User: The target is an immunity 49 family protein from Williamsia sp. CHRR-6.

Target sequence: MPASAVGWFSTRDPHAQQPETRWAATMATDLYAGLFLGAATPPDTTIDITVAGRPHTPNGTGPTRKATLDDWIQLFWFYALSRSPQSQRAIHALPEHHVIPTGKWPEYRIHRYRALTALDNNDPTWTTHLTAAQEAITTPSYVEPDEATLLEAPILAILTTIANHDQTAFTTAVTDALHAHRTYYTAHDHRSRDCAGYTSIPIAATCALATDHGLTLTIESDYLPTGLIHPGWYPTTTPN

Starting binder: MDEDDLSEEEIQREYDKINLKIVEFFIREMKAEFGGNYDPNLMEILERLRRYYIRKLNGDDSESEDDEFLFKEVERR

Structure prediction before any mutation:
Amino acid sequence: MPASAVGWFSTRDPHAQQPETRWAATMATDLYAGLFLGAATPPDTTIDITVAGRPHTPNGTGPTRKATLDDWIQLFWFYALSRSPQSQRAIHALPEHHVIPTGKWPEYRIHRYRALTALDNNDPTWTTHLTAAQEAITTPSYVEPDEATLLEAPILAILTTIANHDQTAFTTAVTDALHAHRTYYTAHDHRSRDCAGYTSIPIAATCALATDHGLTLTIESDYLPTGLIHPGWYPTTTPN
Amino acid sequence: MDEDDLSEEEIQREYDKINLKIVEFFIREMKAEFGGNYDPNLMEILERLRRYYIRKLNGDDSESEDDEFLFKEVERR
């Protein structure tokens, strides 16, 4: 998937200090944005997208199964890290029923989508949706229980510390999330071979959100690409 | 999902095709971005991933030298 190179490059550059790792993150950011902008565009119409500083004019795809909730959350994480205006447009490009078509979706992921969408819109109801996600994740359906418990519930906990502006709770939640990430990806050989485990994009992205909301990140980890968390790595086009 | 009764193997094959296209795109764009100045160790990871997906799409599930390179010492990473 588009994020795979970031995971693989982190085996040699865990803090994302090399330009190639930052370029790979830019590629992932723009490819996920292009997926959703393309889904919002009819197949007989072209759309202008930028991928790592290069313009492209692909045809739209219309709604696809790839431009749905599980890929939308990746788009959101790379948006949080990159602060990309193109990604922000992509986040909001589709109505909810296109991002979440009829199907078997874990309820907490639906509530998380609504929380993050509302957060980006400066809508204070985002905390209501976040609370609903935290309630629903205690009885997860349509997802492996360990994935919900070890990978996704800790992310909701970090988001809650942002909502509460609680520095001590934030530091604890990030520490716990990193520990749970390691537990999940070291439990079995098939998990330890998954490049999604080599670095934590969701923890890094919520740390980026946290710092943009005035919290301080003091934790270092080889799972945390600090070169991506802080602003400035994603190339922006300054208005002429 | 389209073709609602696709087997797990058919779904995985479609993902492998997509991943191969993405890796090939990354290789091409990395060369365009950095010219000859890219880190050769990072490019080697991409080239081994490309060969890995080609092998999977050809039905070769045996371990290879590329699998050893990619998965060696990646625990906890």
């Amino acid at each position: 998937m588009p994020a795979s190179a970031v995971g693989w490059f982190s085996t040699r550059d865990p803090h994302a200090q090399q330009p190639e790792t930052r370029w790979a993150a830019t590629m992932a950011t723009d490819l996920y944005a292009g997926l959703f902008l393309g889904a919002a565009t009819p197949p007989d119409t072209t759309i202008d997208i930028t991928v790592a500083g290069r313009p492209h004019t692909p045809n739209g795809t219309g709604p696809t199964r790839k431009a749905t909730l599980d890929d939308w959350i990746q788009l959101f994480w790379f948006y949080a890290l990159s602060r990309s205006p193109q990604s922000q447009r992509a986040i909001h490009a589709l109505p909810e029923h296109h991002v979440i078509p009829t199907g078997k979706w874990p309820e907490y992921r639906i509530h998380r989508y609504r929380a993050l969408t509302a957060l980006d819109n400066n809508d204070p109801t985002w905390t209501t949706h976040l609370t609903a996600a935290q309630e629903a994740i205690t009885t997860p359906s349509y997802v492996e229980p360990d994935e919900a418990t070890l990978l996704e519930a800790p992310i909701l906990a970090i988001l809650t510390t942002i909502a509460n502006h609680d520095q001590t709770a934030f530091t604890t939640a990030v520490t716990d999330a990193l520990h749970a990430h390691r537990t999940y990806y070291t439990a079995h050989d098939h998990r330890s071979r998954d490049c999604a485990g080599y670095t934590s994009i969701p923890i890094a992205a919520t740390c980026a959100l946290a710092t943009d909301h005035g919290l301080t990140l003091t934790i270092e980890s080889d799972y945390l690409p600090t070169g991506l968390i802080h602003p400035g790595w994603y190339p922006t086009t300054t208005p002429n | 999902m389209d073709e609602d009764d696709l087997s797990e193997e058919e779904i995985q094959r479609e993902y492998d095709k997509i991943n191969l296209k993405i890796v090939e795109f990354f290789i091409r764009e990395m060369k365009a971005e950095f010219g000859g100045n890219y880190d050769p160790n990072l490019m080697e990871i991409l080239e081994r991933l490309r060969r890995y997906y080609i092998r999977k799409l050809n039905g070769d599930d045996s371990e290879s030298e590329d699998d050893e390179f990619l998965f060696k010492e990646v625990e906890r990473r």

Reply: Every structure and binding effect here is a model's prediction, untested by any assay.

User: The binder mutations Phe34Leu, Arg76Lys and Arg77Ala worry me. Phe34 rests on the target's Pro19, Glu20 and Trp23, Arg76 grazes Arg182 and Tyr223, and Arg77 meets Tyr198. Should I worry?

Reply: Yes, binding is predicted to worsen greatly, so the starting design stays. Leu34 keeps only the target's Glu20, Lys76 remains marginal, and Ala77 has no lasting contact. Losing the broad ring at 34 may contribute.

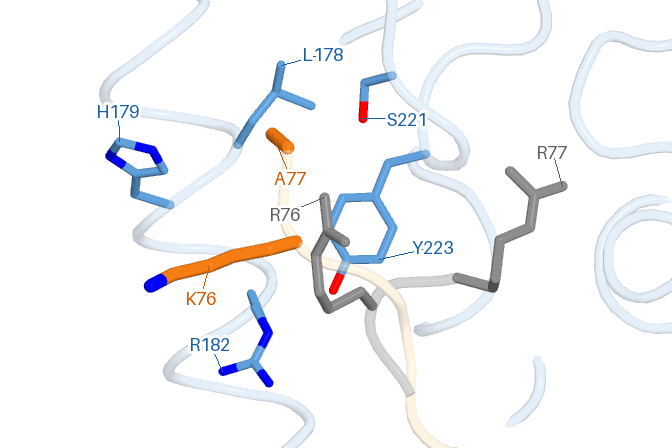
Arg77Ala and Arg76Lys near the target's Arg182 and Tyr223, with old side chains gray, new ones orange and target residues blue. Only one of the repeated predictions is pictured each time, with dashes for its possible hydrogen bonds; the description keeps to bonds found in a majority of the models.

User: Is Phe25Tyr, Leu70Tyr and Arg77Ile an improvement or a regression? The original residues touch the target's Met27 and Leu31, Trp8, and Tyr198, respectively.

Reply: Neither; it is predicted to perform on par and isn't kept. Tyr25 preserves both contacts, Tyr70 only brushes the target's Tyr198, and Ile77 moves to Leu178 and His179. Gains and losses may cancel.

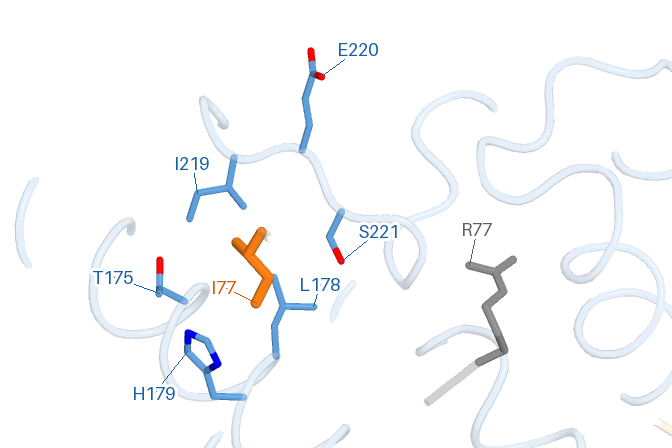
Arg77Ile with the target's Leu178 and His179.

User: Do Tyr15Asp, Met30Leu and Val74Leu give the target a stronger partner? Tyr15 has no stable contact, Met30 touches the target's Phe9, Glu20 and Trp23, and Val74 touches Tyr198.

Reply: Yes, a stronger one in the model, and it becomes the best design so far. Asp15 forms a salt bridge with the target's Arg65, while Leu30 gives up Glu20. The longer Leu74 adds Trp8, Arg193 and Cys195. Charge pairing and fuller packing could both help.

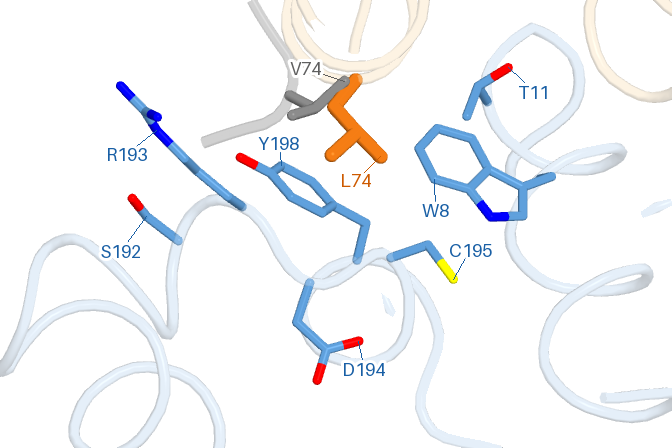
Val74Leu among the target's Trp8, Arg193, Cys195 and Tyr198.

User: Is adding Asn41Gly, Leu42Tyr and Glu73Leu worth a synthesis for tighter binding? Asn41 touches the target's Arg12, Glu73 salt-bridges to it, and Leu42 meets Phe9 and Glu20.

Reply: Likely yes: predicted binding improves, making this the best design so far. Tyr42 adds the target's Arg12 and Gln18, hydrogen-bonding to the latter, so a ring with a polar tip seems to suit this mixed surface. Gly41 hardly touches Arg12, and Leu73 meets Thr11. The binder's Asp39 takes over the Arg12 salt bridge.

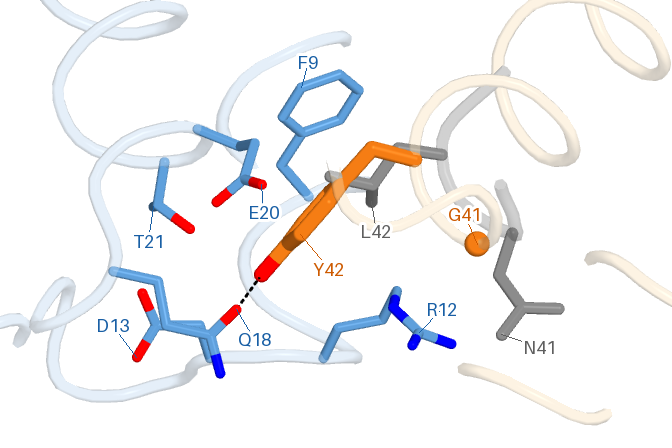
Leu42Tyr and Asn41Gly beside the target's Phe9, Arg12, Gln18 and Glu20.

User: How does Phe26Arg, Ala32Leu and Phe71Leu stack up against that? On helix 1, Phe26 nestles among the target's Pro2, Ala5, Trp23, Ala24, Met27 and Leu31, and Ala32 skims Arg54. Phe71 touches Arg193.

Reply: Far behind in predicted binding, and the binder shifts position. Arg26 touches only the target's Trp23 and Glu20, forming a salt bridge that probably cannot repay the lost hydrophobic packing. Leu32 finds no steady partner, and Leu71 keeps Arg193.

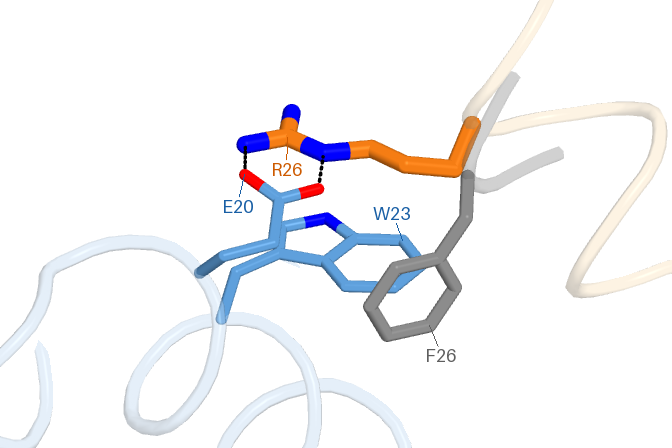
Phe26Arg with the target's Glu20 and Trp23.

User: Should I fear Tyr42Arg, Leu70Val and Phe71Met? Tyr42 covers the target's Phe9, Arg12, Gln18 and Glu20, while helix 3 puts Leu70 on Trp8 and Phe71 on Arg193.

Reply: Yes, predicted binding falls sharply. Arg42 hydrogen-bonds to the target's Gln18, Thr21 and Phe9 backbone and pairs with Glu20, but leaves Arg12. Val70 and Met71 both lose steady contact. The new polar bonds apparently don't offset the lost packing.

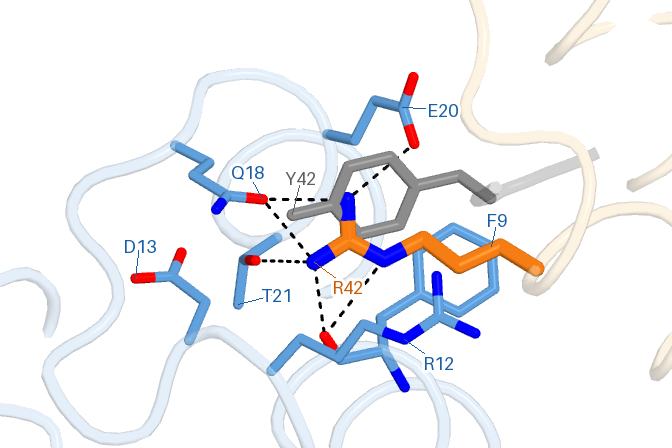
Tyr42Arg amid the target's Phe9, Gln18, Glu20 and Thr21.

User: Is Glu29Lys, Phe34His and Ile45Leu a step forward or back? Glu29 touches the target's Met27 and salt-bridges to Arg54, Phe34 covers Pro19, Glu20 and Trp23, and Ile45, on helix 2, meets Trp8, Phe9 and Arg12.

Reply: A predicted step back. Lys29 touches the target's Trp23 but cannot pair with Arg54, His34 disengages, and Leu45 loses Arg12. The charge reversal and the smaller, more polar ring are both plausible causes.

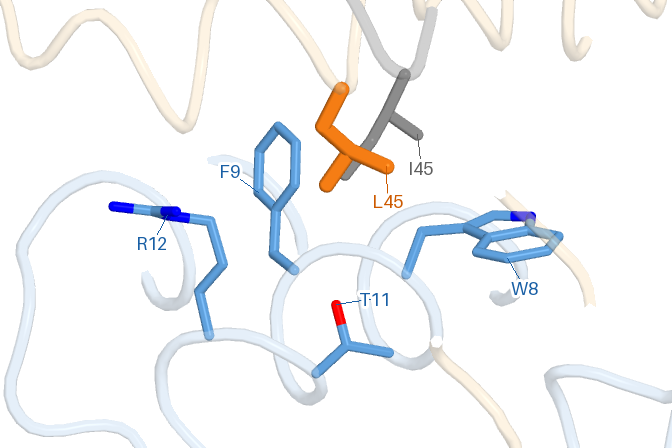
Ile45Leu beside the target's Trp8, Phe9 and Arg12.

User: Would Glu33Gln, Glu63Ala and Leu74Ile make a stronger partner? Glu33 lies against the target's Trp23, Glu63 salt-bridges to Arg193, and Leu74 contacts Trp8, Arg193, Asp194, Cys195 and Tyr198.

Reply: No, a weaker one by prediction. Gln33 keeps the target's Trp23 and adds a hydrogen bond to the Ala52 backbone, but Ala63 forfeits the salt bridge and Ile74 misses Tyr198. Branching nearer the backbone may fit this hollow less well.

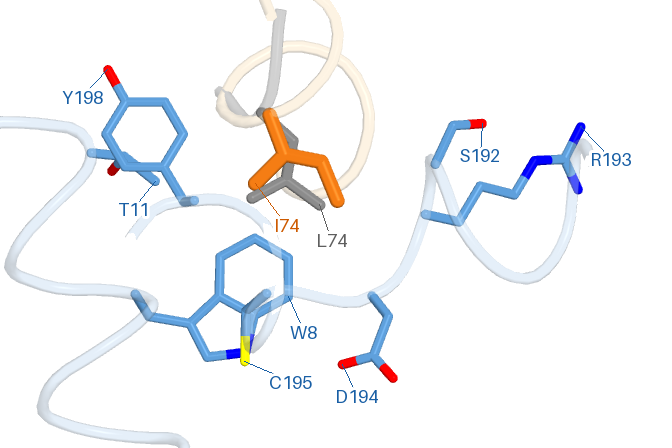
Leu74Ile with the target's Trp8, Arg193, Cys195 and Tyr198.

User: Is Phe26Tyr, Tyr42Phe and Phe71Trp worth making? Phe26 fills the target's hydrophobic patch around Trp23, Tyr42 hydrogen-bonds to Gln18, and Phe71 touches Arg193.

Reply: No, it is expected to bind worse. Tyr26 loses the target's Pro2 and Ala24, Phe42 keeps its packing without the hydrogen bond, and Trp71 stays on Arg193. A hydroxyl may be unwelcome at 26 and useful at 42, though this mutant cannot separate the two.

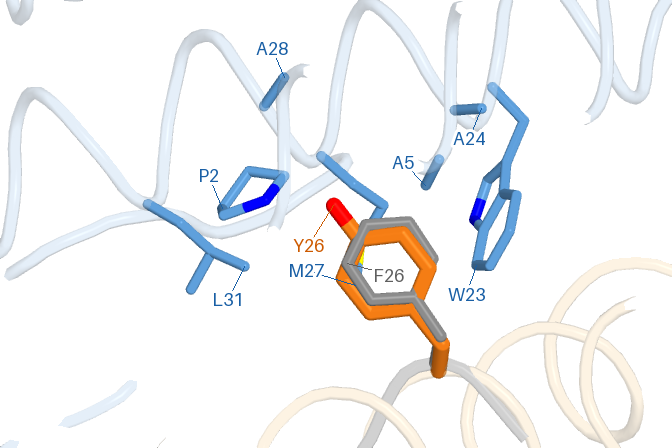
Phe26Tyr among the target's Ala5, Trp23, Met27 and Leu31.

User: Where does Tyr38Asn, Leu49Phe and Arg76Gln stand? Tyr38 touches the target's Glu20, and Leu49 touches Trp8. Near the binder's end, Arg76 now lies against Tyr198 and Tyr223, hydrogen-bonding to the Tyr198 backbone.

Reply: Far behind the best design so far, the model says. Asn38 scarcely reaches the target's Glu20, Phe49 stays on Trp8, and Gln76 lets go. Arginine's length and flat, charged tip probably suit those two tyrosines.

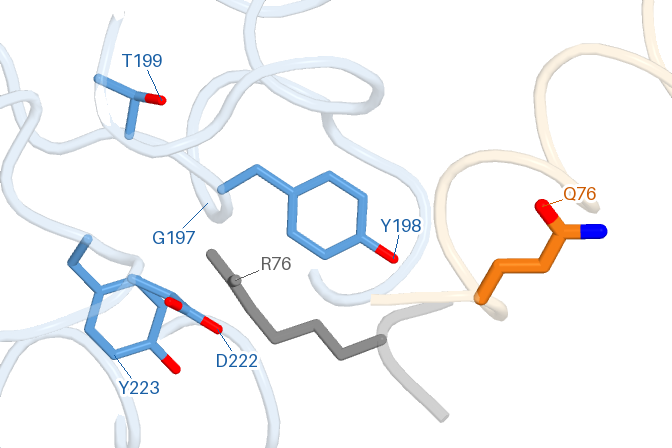
Arg76Gln near the target's Tyr198 and Tyr223.

User: Could Val23Ile, Phe25Ile and Phe71Tyr wreck binding? Val23 touches the target's Met1, Phe25 spans Met27, Leu31, Val51 and His56, and Phe71 meets Arg193.

Reply: No, predicted binding is about unchanged, so the best design so far stays. Ile23 and Tyr71 keep their partners, while Ile25 merely brushes the target's Met27. Since tyrosine was also tolerated at 25, that position's contacts may matter little.

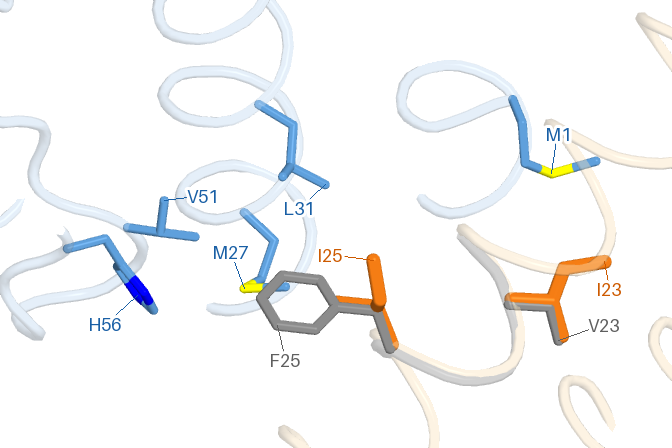
Phe25Ile and Val23Ile near the target's Met1, Met27 and Leu31.

User: Is Leu30Tyr, Glu33Ala and Leu74Val a gain or a loss? Leu30 and Glu33 both touch the target's Trp23, and Leu74 reaches from Trp8 to Tyr198.

Reply: A large predicted loss. Tyr30 adds the target's Glu20 and Ala33 keeps Trp23, but Val74 retains only Tyr198, probably being too short for the hollow. The binder's Glu63 also loses its salt bridge to the target's Arg193.

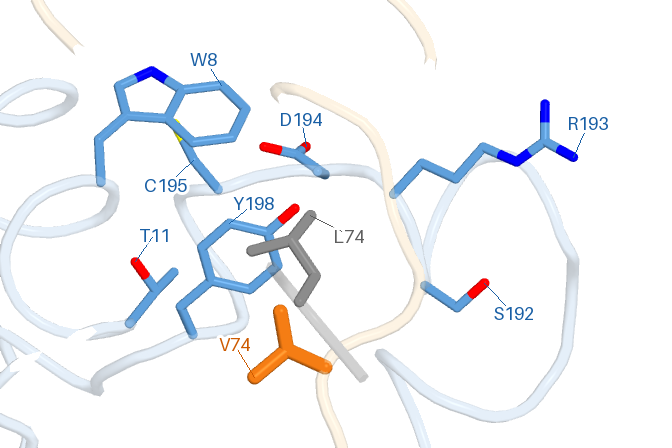
Leu74Val with the target's Trp8, Arg193 and Tyr198.

User: Does the target get a stronger partner from Leu30Trp, Tyr42Arg and Leu74Met? Leu30 touches its Trp23, Tyr42 its Phe9, Arg12, Gln18 and Glu20, and Leu74 the hollow between Trp8 and Tyr198.

Reply: No, a much weaker one in the model. Trp30 adds the target's Phe9 and Glu20, Arg42 again makes hydrogen bonds but leaves Arg12, and Met74 only grazes Trp8 and Thr11. Hydrophobicity alone seems insufficient at 74 without leucine's shape.

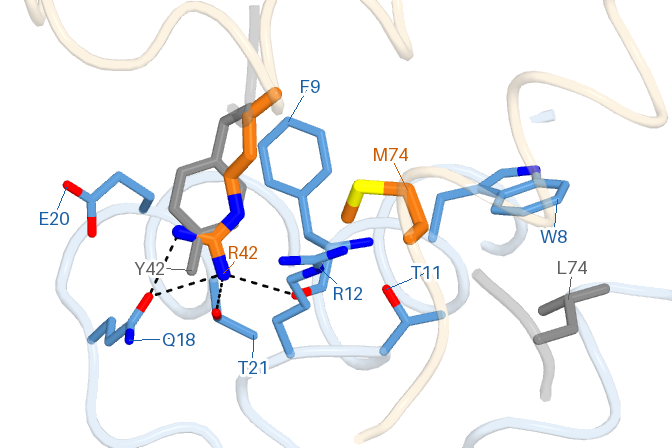
Tyr42Arg and Leu74Met near the target's Trp8, Phe9, Gln18 and Glu20.

User: Should I synthesize Phe34Leu, Ile45Val and Leu70Val? Phe34 covers the target's Pro19, Glu20 and Trp23, Ile45 meets Trp8, Phe9 and Arg12, and Leu70 touches Trp8.

Reply: No, it is predicted to bind far worse. Leu34 again keeps only the target's Glu20, Val45 loses Arg12, and Val70 touches Trp8 and Tyr198. All three side chains shrink, which probably loosens the fit.

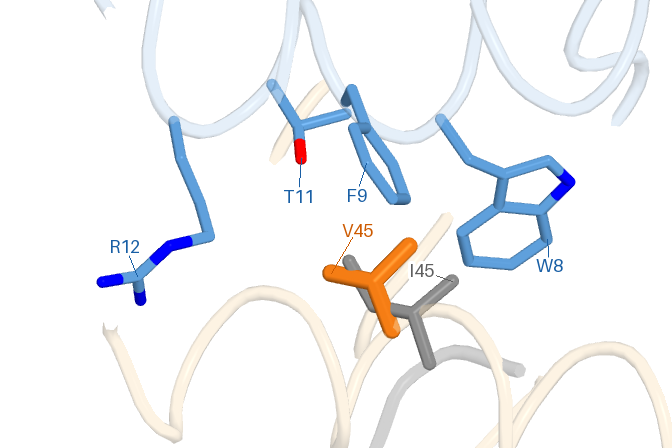
Ile45Val beside the target's Trp8, Phe9 and Arg12.

User: How does Ile18Gln, Phe26Ile and Leu46Glu compare? Ile18 skims the target's Lys66, Phe26 sits in the patch around Trp23, and Leu46 touches Phe9.

Reply: It trails badly in predicted binding. Gln18 stays peripheral, Ile26 holds only the target's Trp23, and Glu46 sets a charge against Phe9. An underfilled patch and an acid on a nonpolar surface could both be costly.

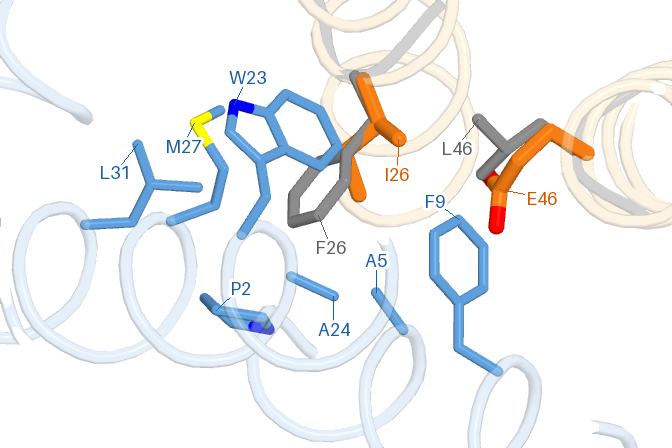
Phe26Ile and Leu46Glu with the target's Phe9, Trp23 and Met27.

User: Are Ile11Val, Glu14Gln and Phe26Trp cause for concern? Ile11 grazes the target's Arg65, Glu14 salt-bridges to it, and Phe26 occupies the patch from Pro2 to Leu31.

Reply: Yes, predicted binding drops steeply. Val11 and Gln14 only brush the target's Arg65, so that salt bridge is gone. Trp26 loses Ala24 and Leu31 despite its size, suggesting that this patch favors phenylalanine's shape over sheer bulk.

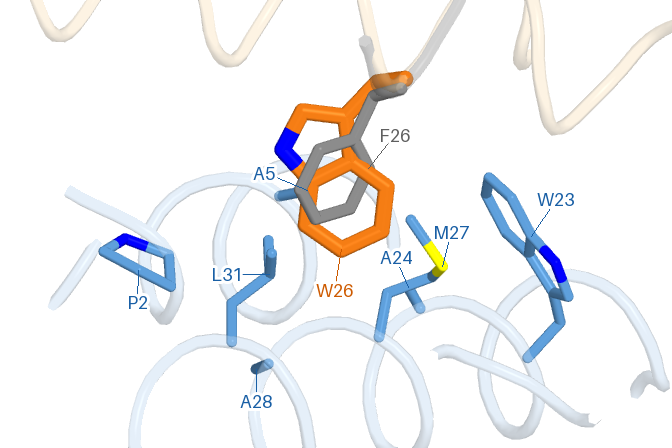
Phe26Trp among the target's Pro2, Ala5, Trp23 and Met27.

User: Is Leu30Trp, Leu49Tyr and Arg76Tyr an improvement or a regression? Leu30 touches the target's Trp23, Leu49 touches Trp8, and Arg76 holds Tyr198 and Tyr223.

Reply: A large predicted regression. Trp30 adds the target's Phe9 and Glu20, and Tyr49 hydrogen-bonds to Trp8, but Tyr76 makes no lasting contact. Losing the arginine may outweigh those additions, or the larger rings may crowd the interface.

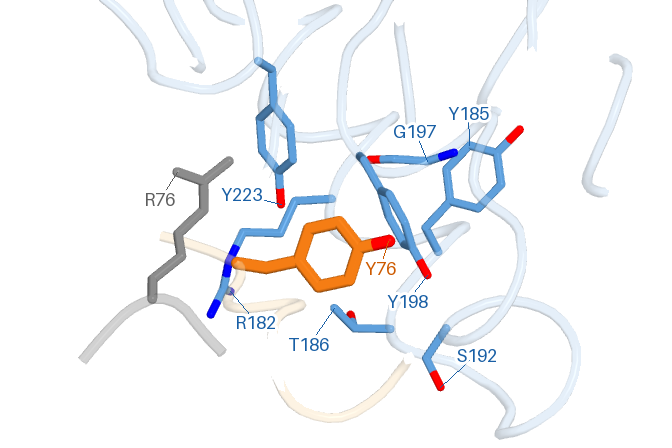
Arg76Tyr near the target's Tyr198 and Tyr223.

User: Which design is best overall, and what does this target want?

Reply: The best carries Tyr15Asp, Met30Leu, Asn41Gly, Leu42Tyr, Glu73Leu and Val74Leu. It is predicted to bind far better than the starting design, with a confidently modelled interface.

Final binder: MDEDDLSEEEIQREDDKINLKIVEFFIRELKAEFGGNYDPGYMEILERLRRYYIRKLNGDDSESEDDEFLFKLLERR

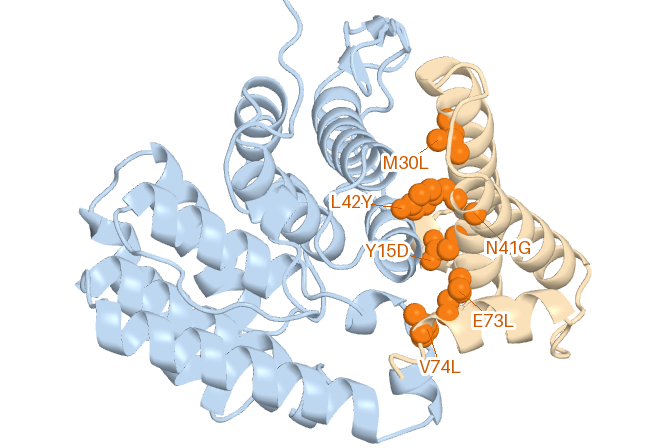
The final complex, with the target pale blue, the binder pale orange and side chains that differ from the start as orange spheres.

Mutations came in groups, so each position's role is an inference. The predictions favor closely fitted hydrophobic side chains: Phe26 and Phe34 on the target's Trp23 helix, Ile45, Leu46 and Leu49 on its Trp8 and Phe9, and Leu74 between its Trp8 and Tyr198. Tyr42 supplies both a ring for packing and a hydroxyl for the target's Gln18.

Around this core, they favor acids at binder positions 14, 15, 29, 39 and 63 facing the target's arginines, and Arg76 against its Tyr198 and Tyr223. Binder positions 23 and 25 appear more forgiving, and 71 accepts tyrosine.

They argue against replacing the binder's Phe26, Phe34, Tyr42 or Leu74, even with close relatives, against large rings at 30 and 49, and against trading hydrophobic packing for charged contacts.